The target was the urease accessory protein UreE from Alteromonas mediterranea.

Target sequence: MLLAYTRLSHIHGNIDDSITLDHDTRKKARIKSTTDTGIDIGVFLERGHPLLVGEILKTECGKFIVVKGKAEDVATAIADDWLSFSKICYHLGNRHTSLQIGERWVRFKPDHVLEELAENYGLSINKTPAVFEPESGAYGKSGHNHGHSHSHED

Starting nanobody, numbered sequentially along the chain: QLQLVESGGGLVQAGGSMRLSCAASGFDIKYSVGWHRQAPGKQRELVAKIPSRGTIYDDSVKGRFTISRDNTKNTVYLQMNSLKVEDTAVYYCAALVLVDDKAHRYWGQGTQVTVSS

Binding was never measured; all structures and outcomes described here are computational predictions.

## Variant 1: CDR1 and CDR3

Y31N, L96V and L98S yielded a binder predicted to grip the target less firmly than the starting design, which remained the baseline. Binder L98 had lain against target I78 and W105, whereas serine hydrogen-bonded to target T76 and R107. The pose shifted, all three new residues touched target N126, and binder D101 lost target W105. Reduced hydrophobic contact may explain the decline.

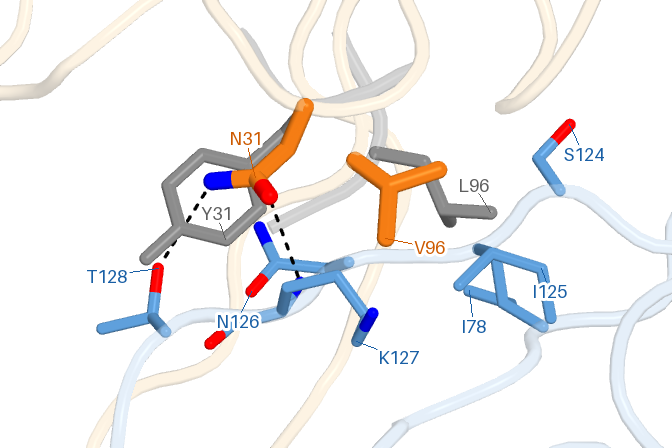
Y31N and L96V near target I78 and N126, with the old binder overlaid on the new pose (old side chains gray, new orange, target residues blue). Only one of the repeated predictions is pictured each time, with dashes for its possible hydrogen bonds; the text goes by what most predictions agree on, which may be fewer bonds.

## Variant 2: CDR1 and CDR2

K30T, Y31N and R53S together tended to leave predicted binding alone and were not retained. Binder K30 had only grazed the target. N31 lacked the tyrosine's hydrogen bonds to target N126 and T128, and S53 lacked the salt bridge to target E116, suggesting that these bonds were dispensable.

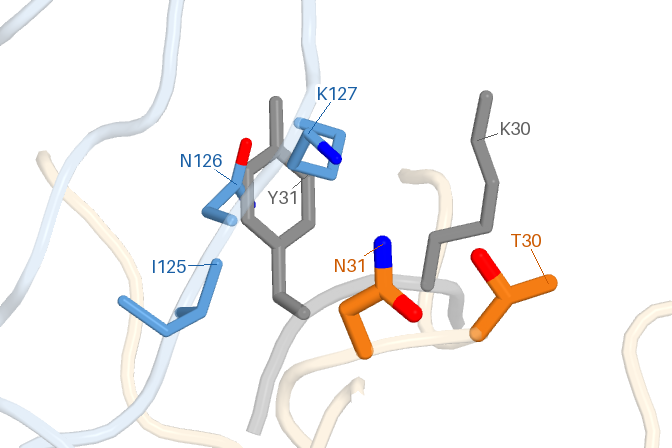
Overlay of Y31N and K30T near target I125, N126 and K127.

## Variant 3: position 54

With G54K engineered in, the target had an essentially unchanged partner in the model, and the baseline stood. Glycine had made no stable contact, while lysine hydrogen-bonded to target N120, apparently to little benefit.

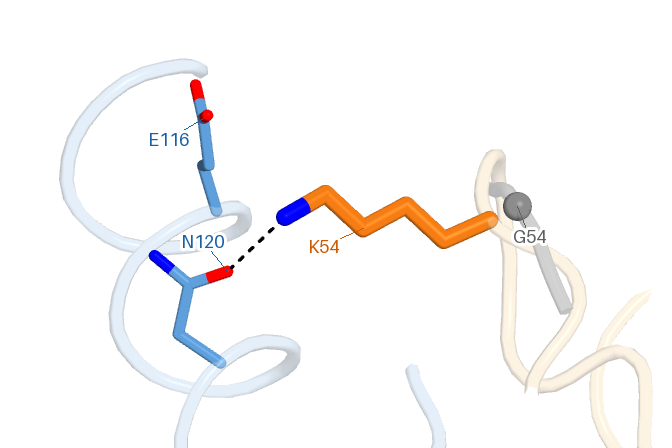
G54K near target E116 and N120.

## Variant 4: position 53

When R53S was introduced alone, the predicted complex was about as tight, and the mutation was set aside. Serine gave up the arginine's salt bridge to target E116 but kept the backbone hydrogen bond to target E119 and added a second bond there, perhaps in compensation.

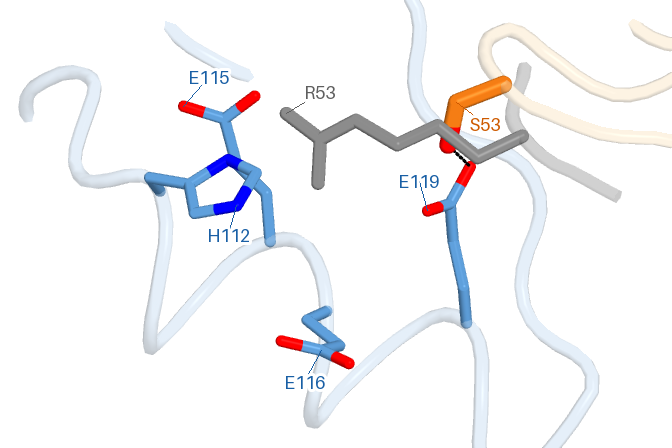
R53S near target E116 and E119.

## Variant 5: CDR3

With L96Y, D101I and A103S in place, the binder was expected to bind far worse. The original residues had touched target I78 to D80, W105 and R104, respectively. The variant could not be placed reliably, so its contacts offered no explanation.

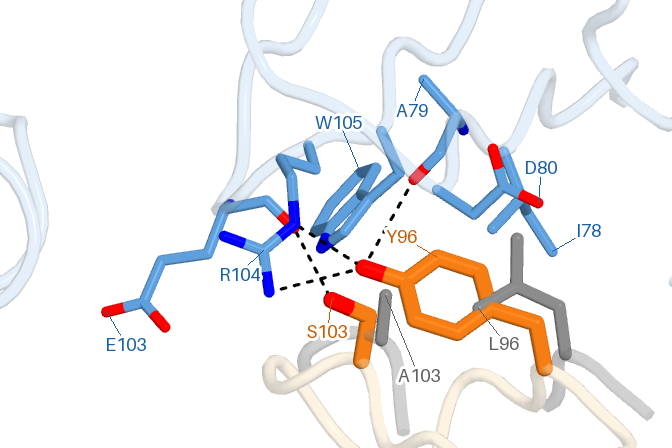
L96Y and A103S near target I78, D80 and R104.

## Variant 6: position 31

Y31N yielded a binder predicted to grip about as firmly as the baseline, which was kept. Asparagine still rested against target N126 and replaced the tyrosine's hydrogen bonds to target N126 and T128 with one to the target K127 backbone. The aromatic ring therefore seemed inessential.

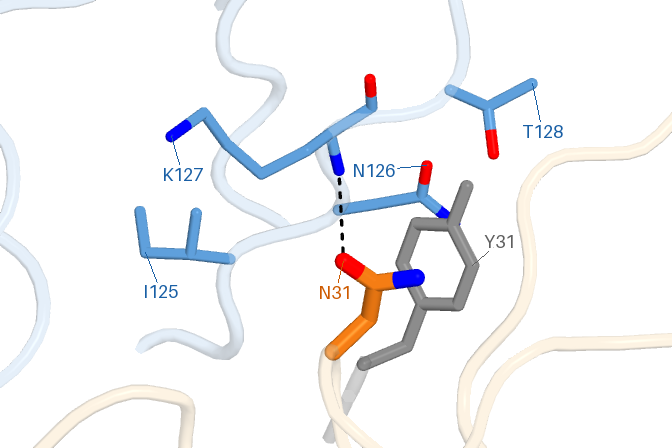
Overlay of Y31N near target N126, K127 and T128.

## Variant 7: position 49

K49V tended to worsen predicted binding. Lysine had formed a salt bridge with target D80 and a hydrogen bond to the target G122 backbone, while valine made no lasting contact. The lysine's length and charge probably let it engage both target loops.

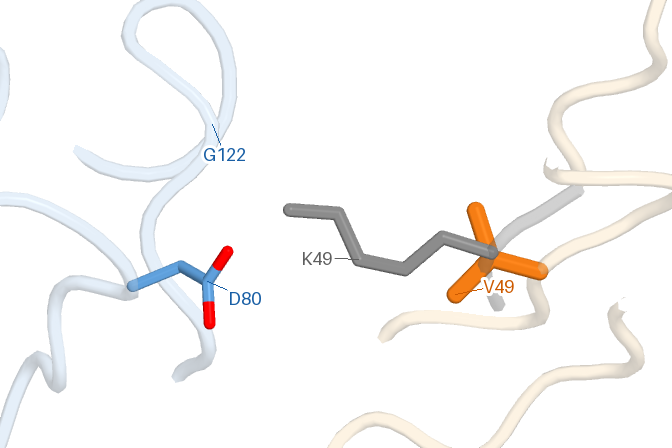
K49V near target D80 and G122.

## Variant 8: CDR2

Engineering in S52V, R53K and I56H gave the target a looser predicted partner. Binder position 52 lost its hydrogen bonds to target E119, position 53 its salt bridge to target E116, and position 56 a marginal contact. Removing the serine hydroxyl may have mattered, although that change was not isolated.

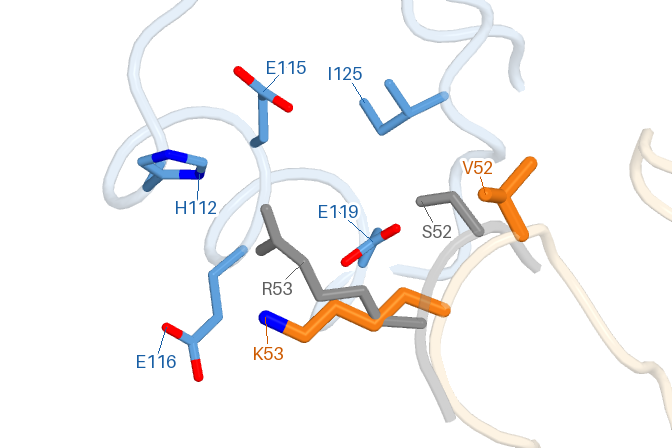
R53K and S52V near target E116, E119 and I125.

## Variant 9: CDR2 and CDR3

When P51I, A103D and R105H were introduced, the modelled complex was far weaker, and its geometry uncertain. Binder P51 had only brushed the target, A103 had contacted target R104, and binder R105 had paired with target D80. Histidine, shorter and mostly neutral, would probably not sustain that salt bridge, but any of the mutations could have contributed.

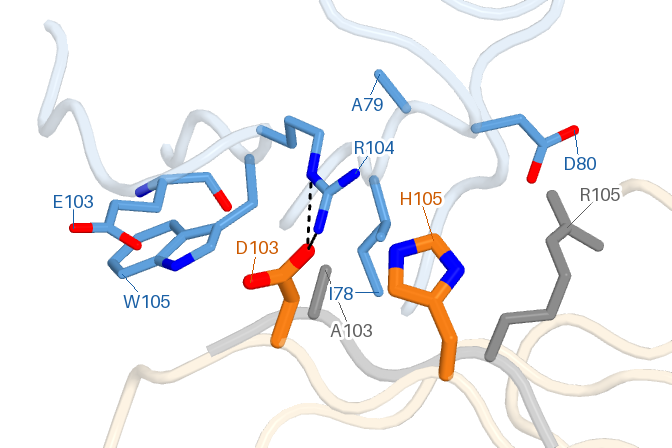
A103D and R105H near target D80, E103 and R104.

## Variant 10: position 53

With R53D in place, the binder was predicted to bind worse, and no dependable pose emerged. Arginine had faced the acidic target residues E116 and E119. Since neutral serine was tolerated, charge repulsion was a likelier cause than loss of the salt bridge.

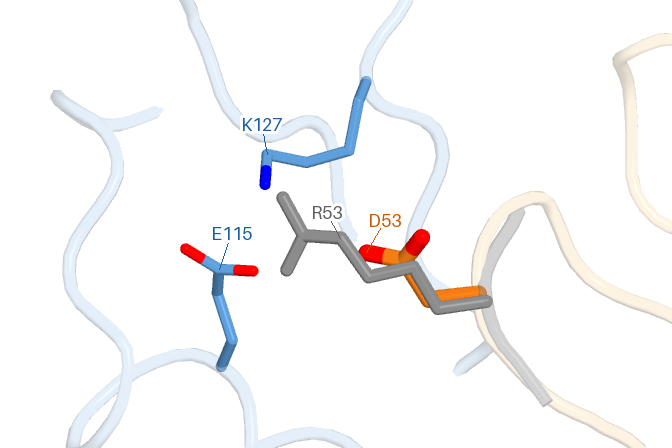
Overlay of R53D with target E115 and K127.

## Variant 11: all three CDRs

Y31A, K49Y and A103Y yielded a binder computed to grip less firmly. A31 made little contact, Y49 touched target D80 without the lysine's salt bridge, and Y103 still engaged target R104. The decline was consistent with K49V, although the other mutations may have shared in it.

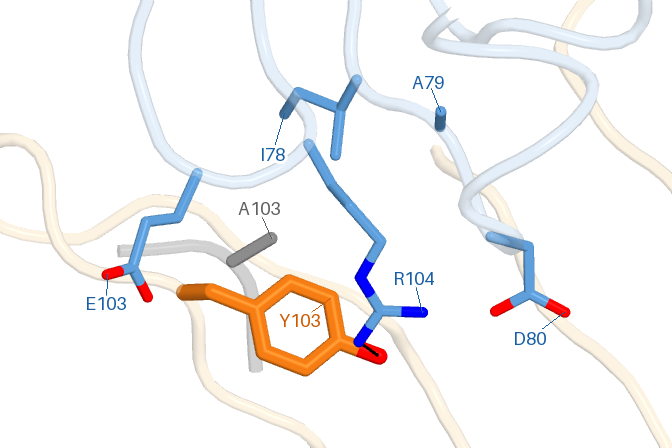
A103Y near target I78, E103 and R104.

## Variant 12: CDR1 and CDR3

Y31S, L98T and A103K together worsened predicted binding greatly. The original residues had contacted target N126, I78, W105 and R104, but the new arrangement was unresolved. A more polar residue facing target I78, or a positive charge beside target R104, may have been unfavorable.

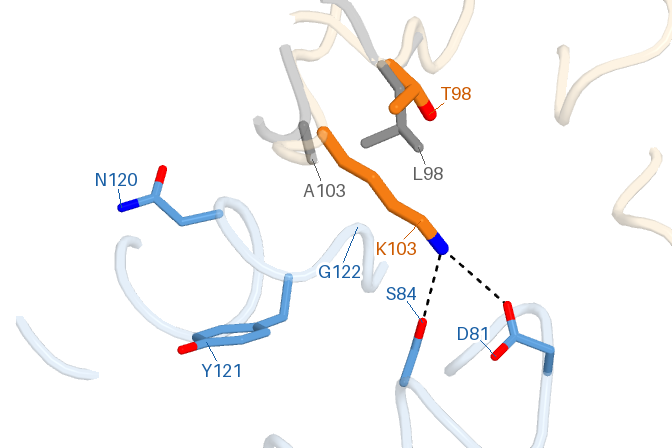
Overlay of A103K and L98T with target D81, N120 and Y121.

## Variant 13: CDR2 and CDR3

Once S52T, G54K and A103V were engineered in, the target had a tighter predicted partner, which became the baseline. T52 kept a hydrogen bond to target E119 and added one to the target I125 backbone, while K54 reached target N120. Where alanine had touched only target R104, V103 also met target I78 and W105, and binder D101 gained a salt bridge to target R107. Because G54K alone had been neutral, the gain probably required at least one of the other mutations.

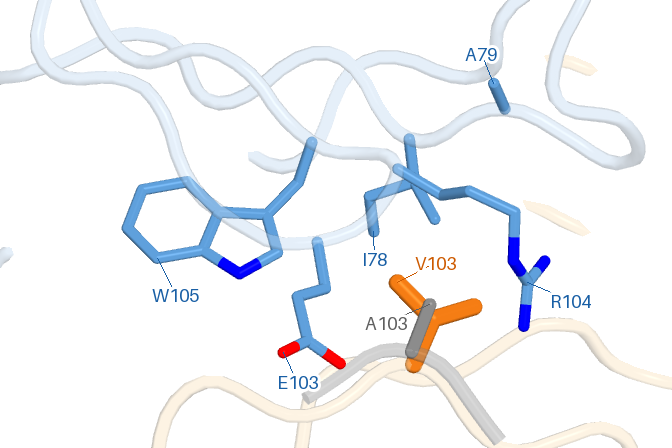
A103V near target I78, R104 and W105.

## Variant 14: position 51

When P51L was introduced, the predicted complex was tighter, and the mutation was carried forward. Proline had rested on target S124, whereas leucine lay against target E119 and G122. A better fit there may have outweighed the loss of the T52 bond to target I125 and an R53 salt bridge to target E119.

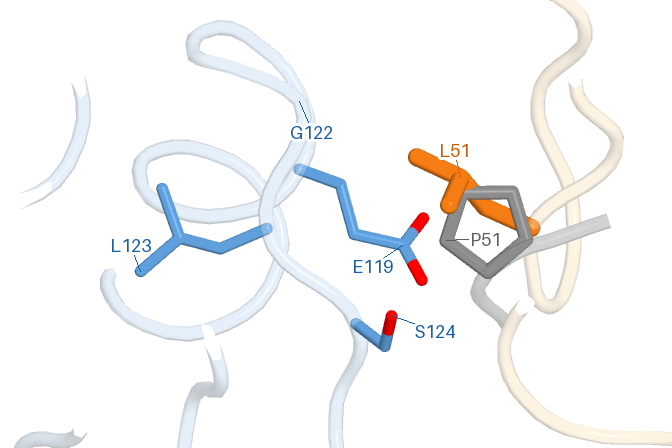
P51L near target E119, G122 and S124.

## Variant 15: position 98

With L98F in place, the binder was expected to bind slightly better and became the baseline. Phenylalanine met the same target residues as leucine (T76, I78 and W105), perhaps covering them more fully. Elsewhere, binder Y31 gained contacts with target I78, S124 and N126, while binder K49 lost its bond to target G122.

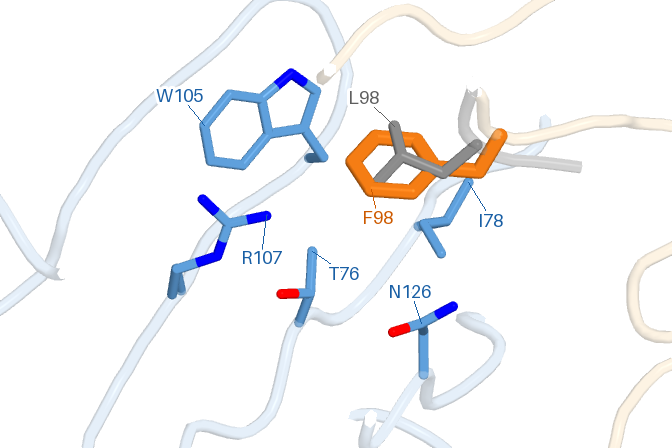
L98F near target T76, I78 and W105.

## Variant 16: all three CDRs

S32N, T52Y and D101M yielded a binder predicted to grip about as firmly, and they were not adopted. Binder position 32 moved from target D80 to S124. Y52 lost the threonine's bond to target S124 but bonded to target E119 through its backbone and lay against target I125 and K127. M101 held target W105 without the salt bridge to target R107. These gains and losses may have cancelled.

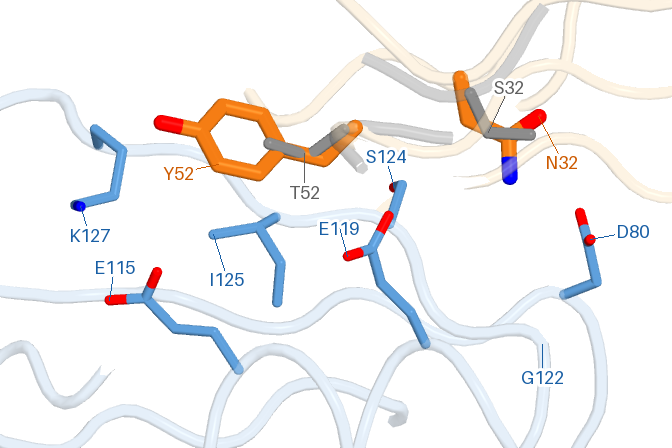
Overlay of T52Y and S32N near target D80, E119, S124 and I125.

## Variant 17: all three CDRs

S32A, R53K and K102R together tended to improve predicted binding and were retained. A32 stayed against target D80 without the serine's hydrogen bond. K53 kept the salt bridge to target E116 but not that to E119, and binder position 102 made no stable contact before or after. These contacts did not explain the gain.

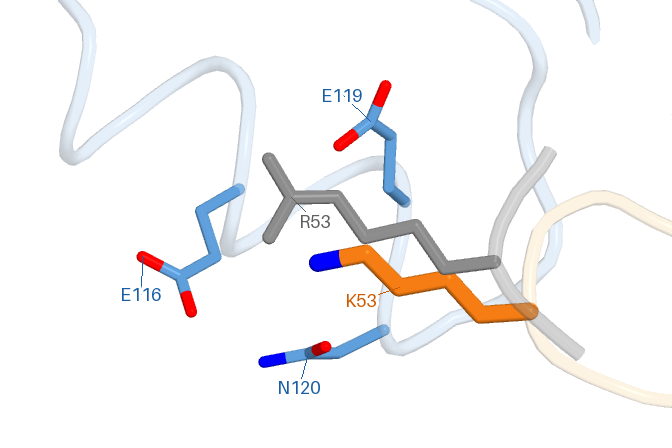
R53K near target E116, E119 and N120.

## The resulting design

The best design carried S32A, P51L, S52T, R53K, G54K, L98F, K102R and A103V. It had a confidently modelled interface and was predicted to bind far better than the starting nanobody.

Final sequence: QLQLVESGGGLVQAGGSMRLSCAASGFDIKYAVGWHRQAPGKQRELVAKILTKKTIYDDSVKGRFTISRDNTKNTVYLQMNSLKVEDTAVYYCAALVFVDDRVHRYWGQGTQVTVSS

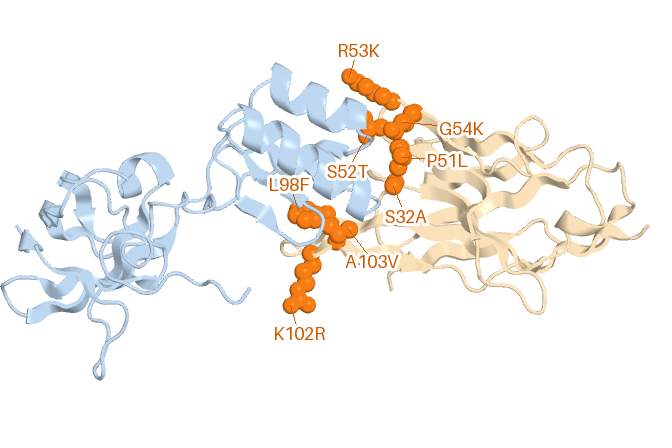
The final complex, with the target pale blue, the binder pale orange and the mutated side chains as orange spheres.

The predictions favored hydrophobic cover over target I78 and W105, supplied by phenylalanine at binder position 98 and valine at 103, with the backbone of binder residue 101 bonded to target W105. They also favored positive charge around target D80, from binder K49 and probably R105, with binder L96 alongside. Against target E116 to S124, the preferred binder had leucine at 51, a small hydroxyl-bearing residue at 52 and a basic residue at 53, although tyrosine at 52 and serine at 53 were tolerated. Binder position 31 accepted tyrosine or asparagine against target N126.

The clearest changes to avoid were removing binder K49 and placing an acid at position 53. Polar residues at 98 and charged residues at 103 were also disfavored, though only ever in combination with other mutations.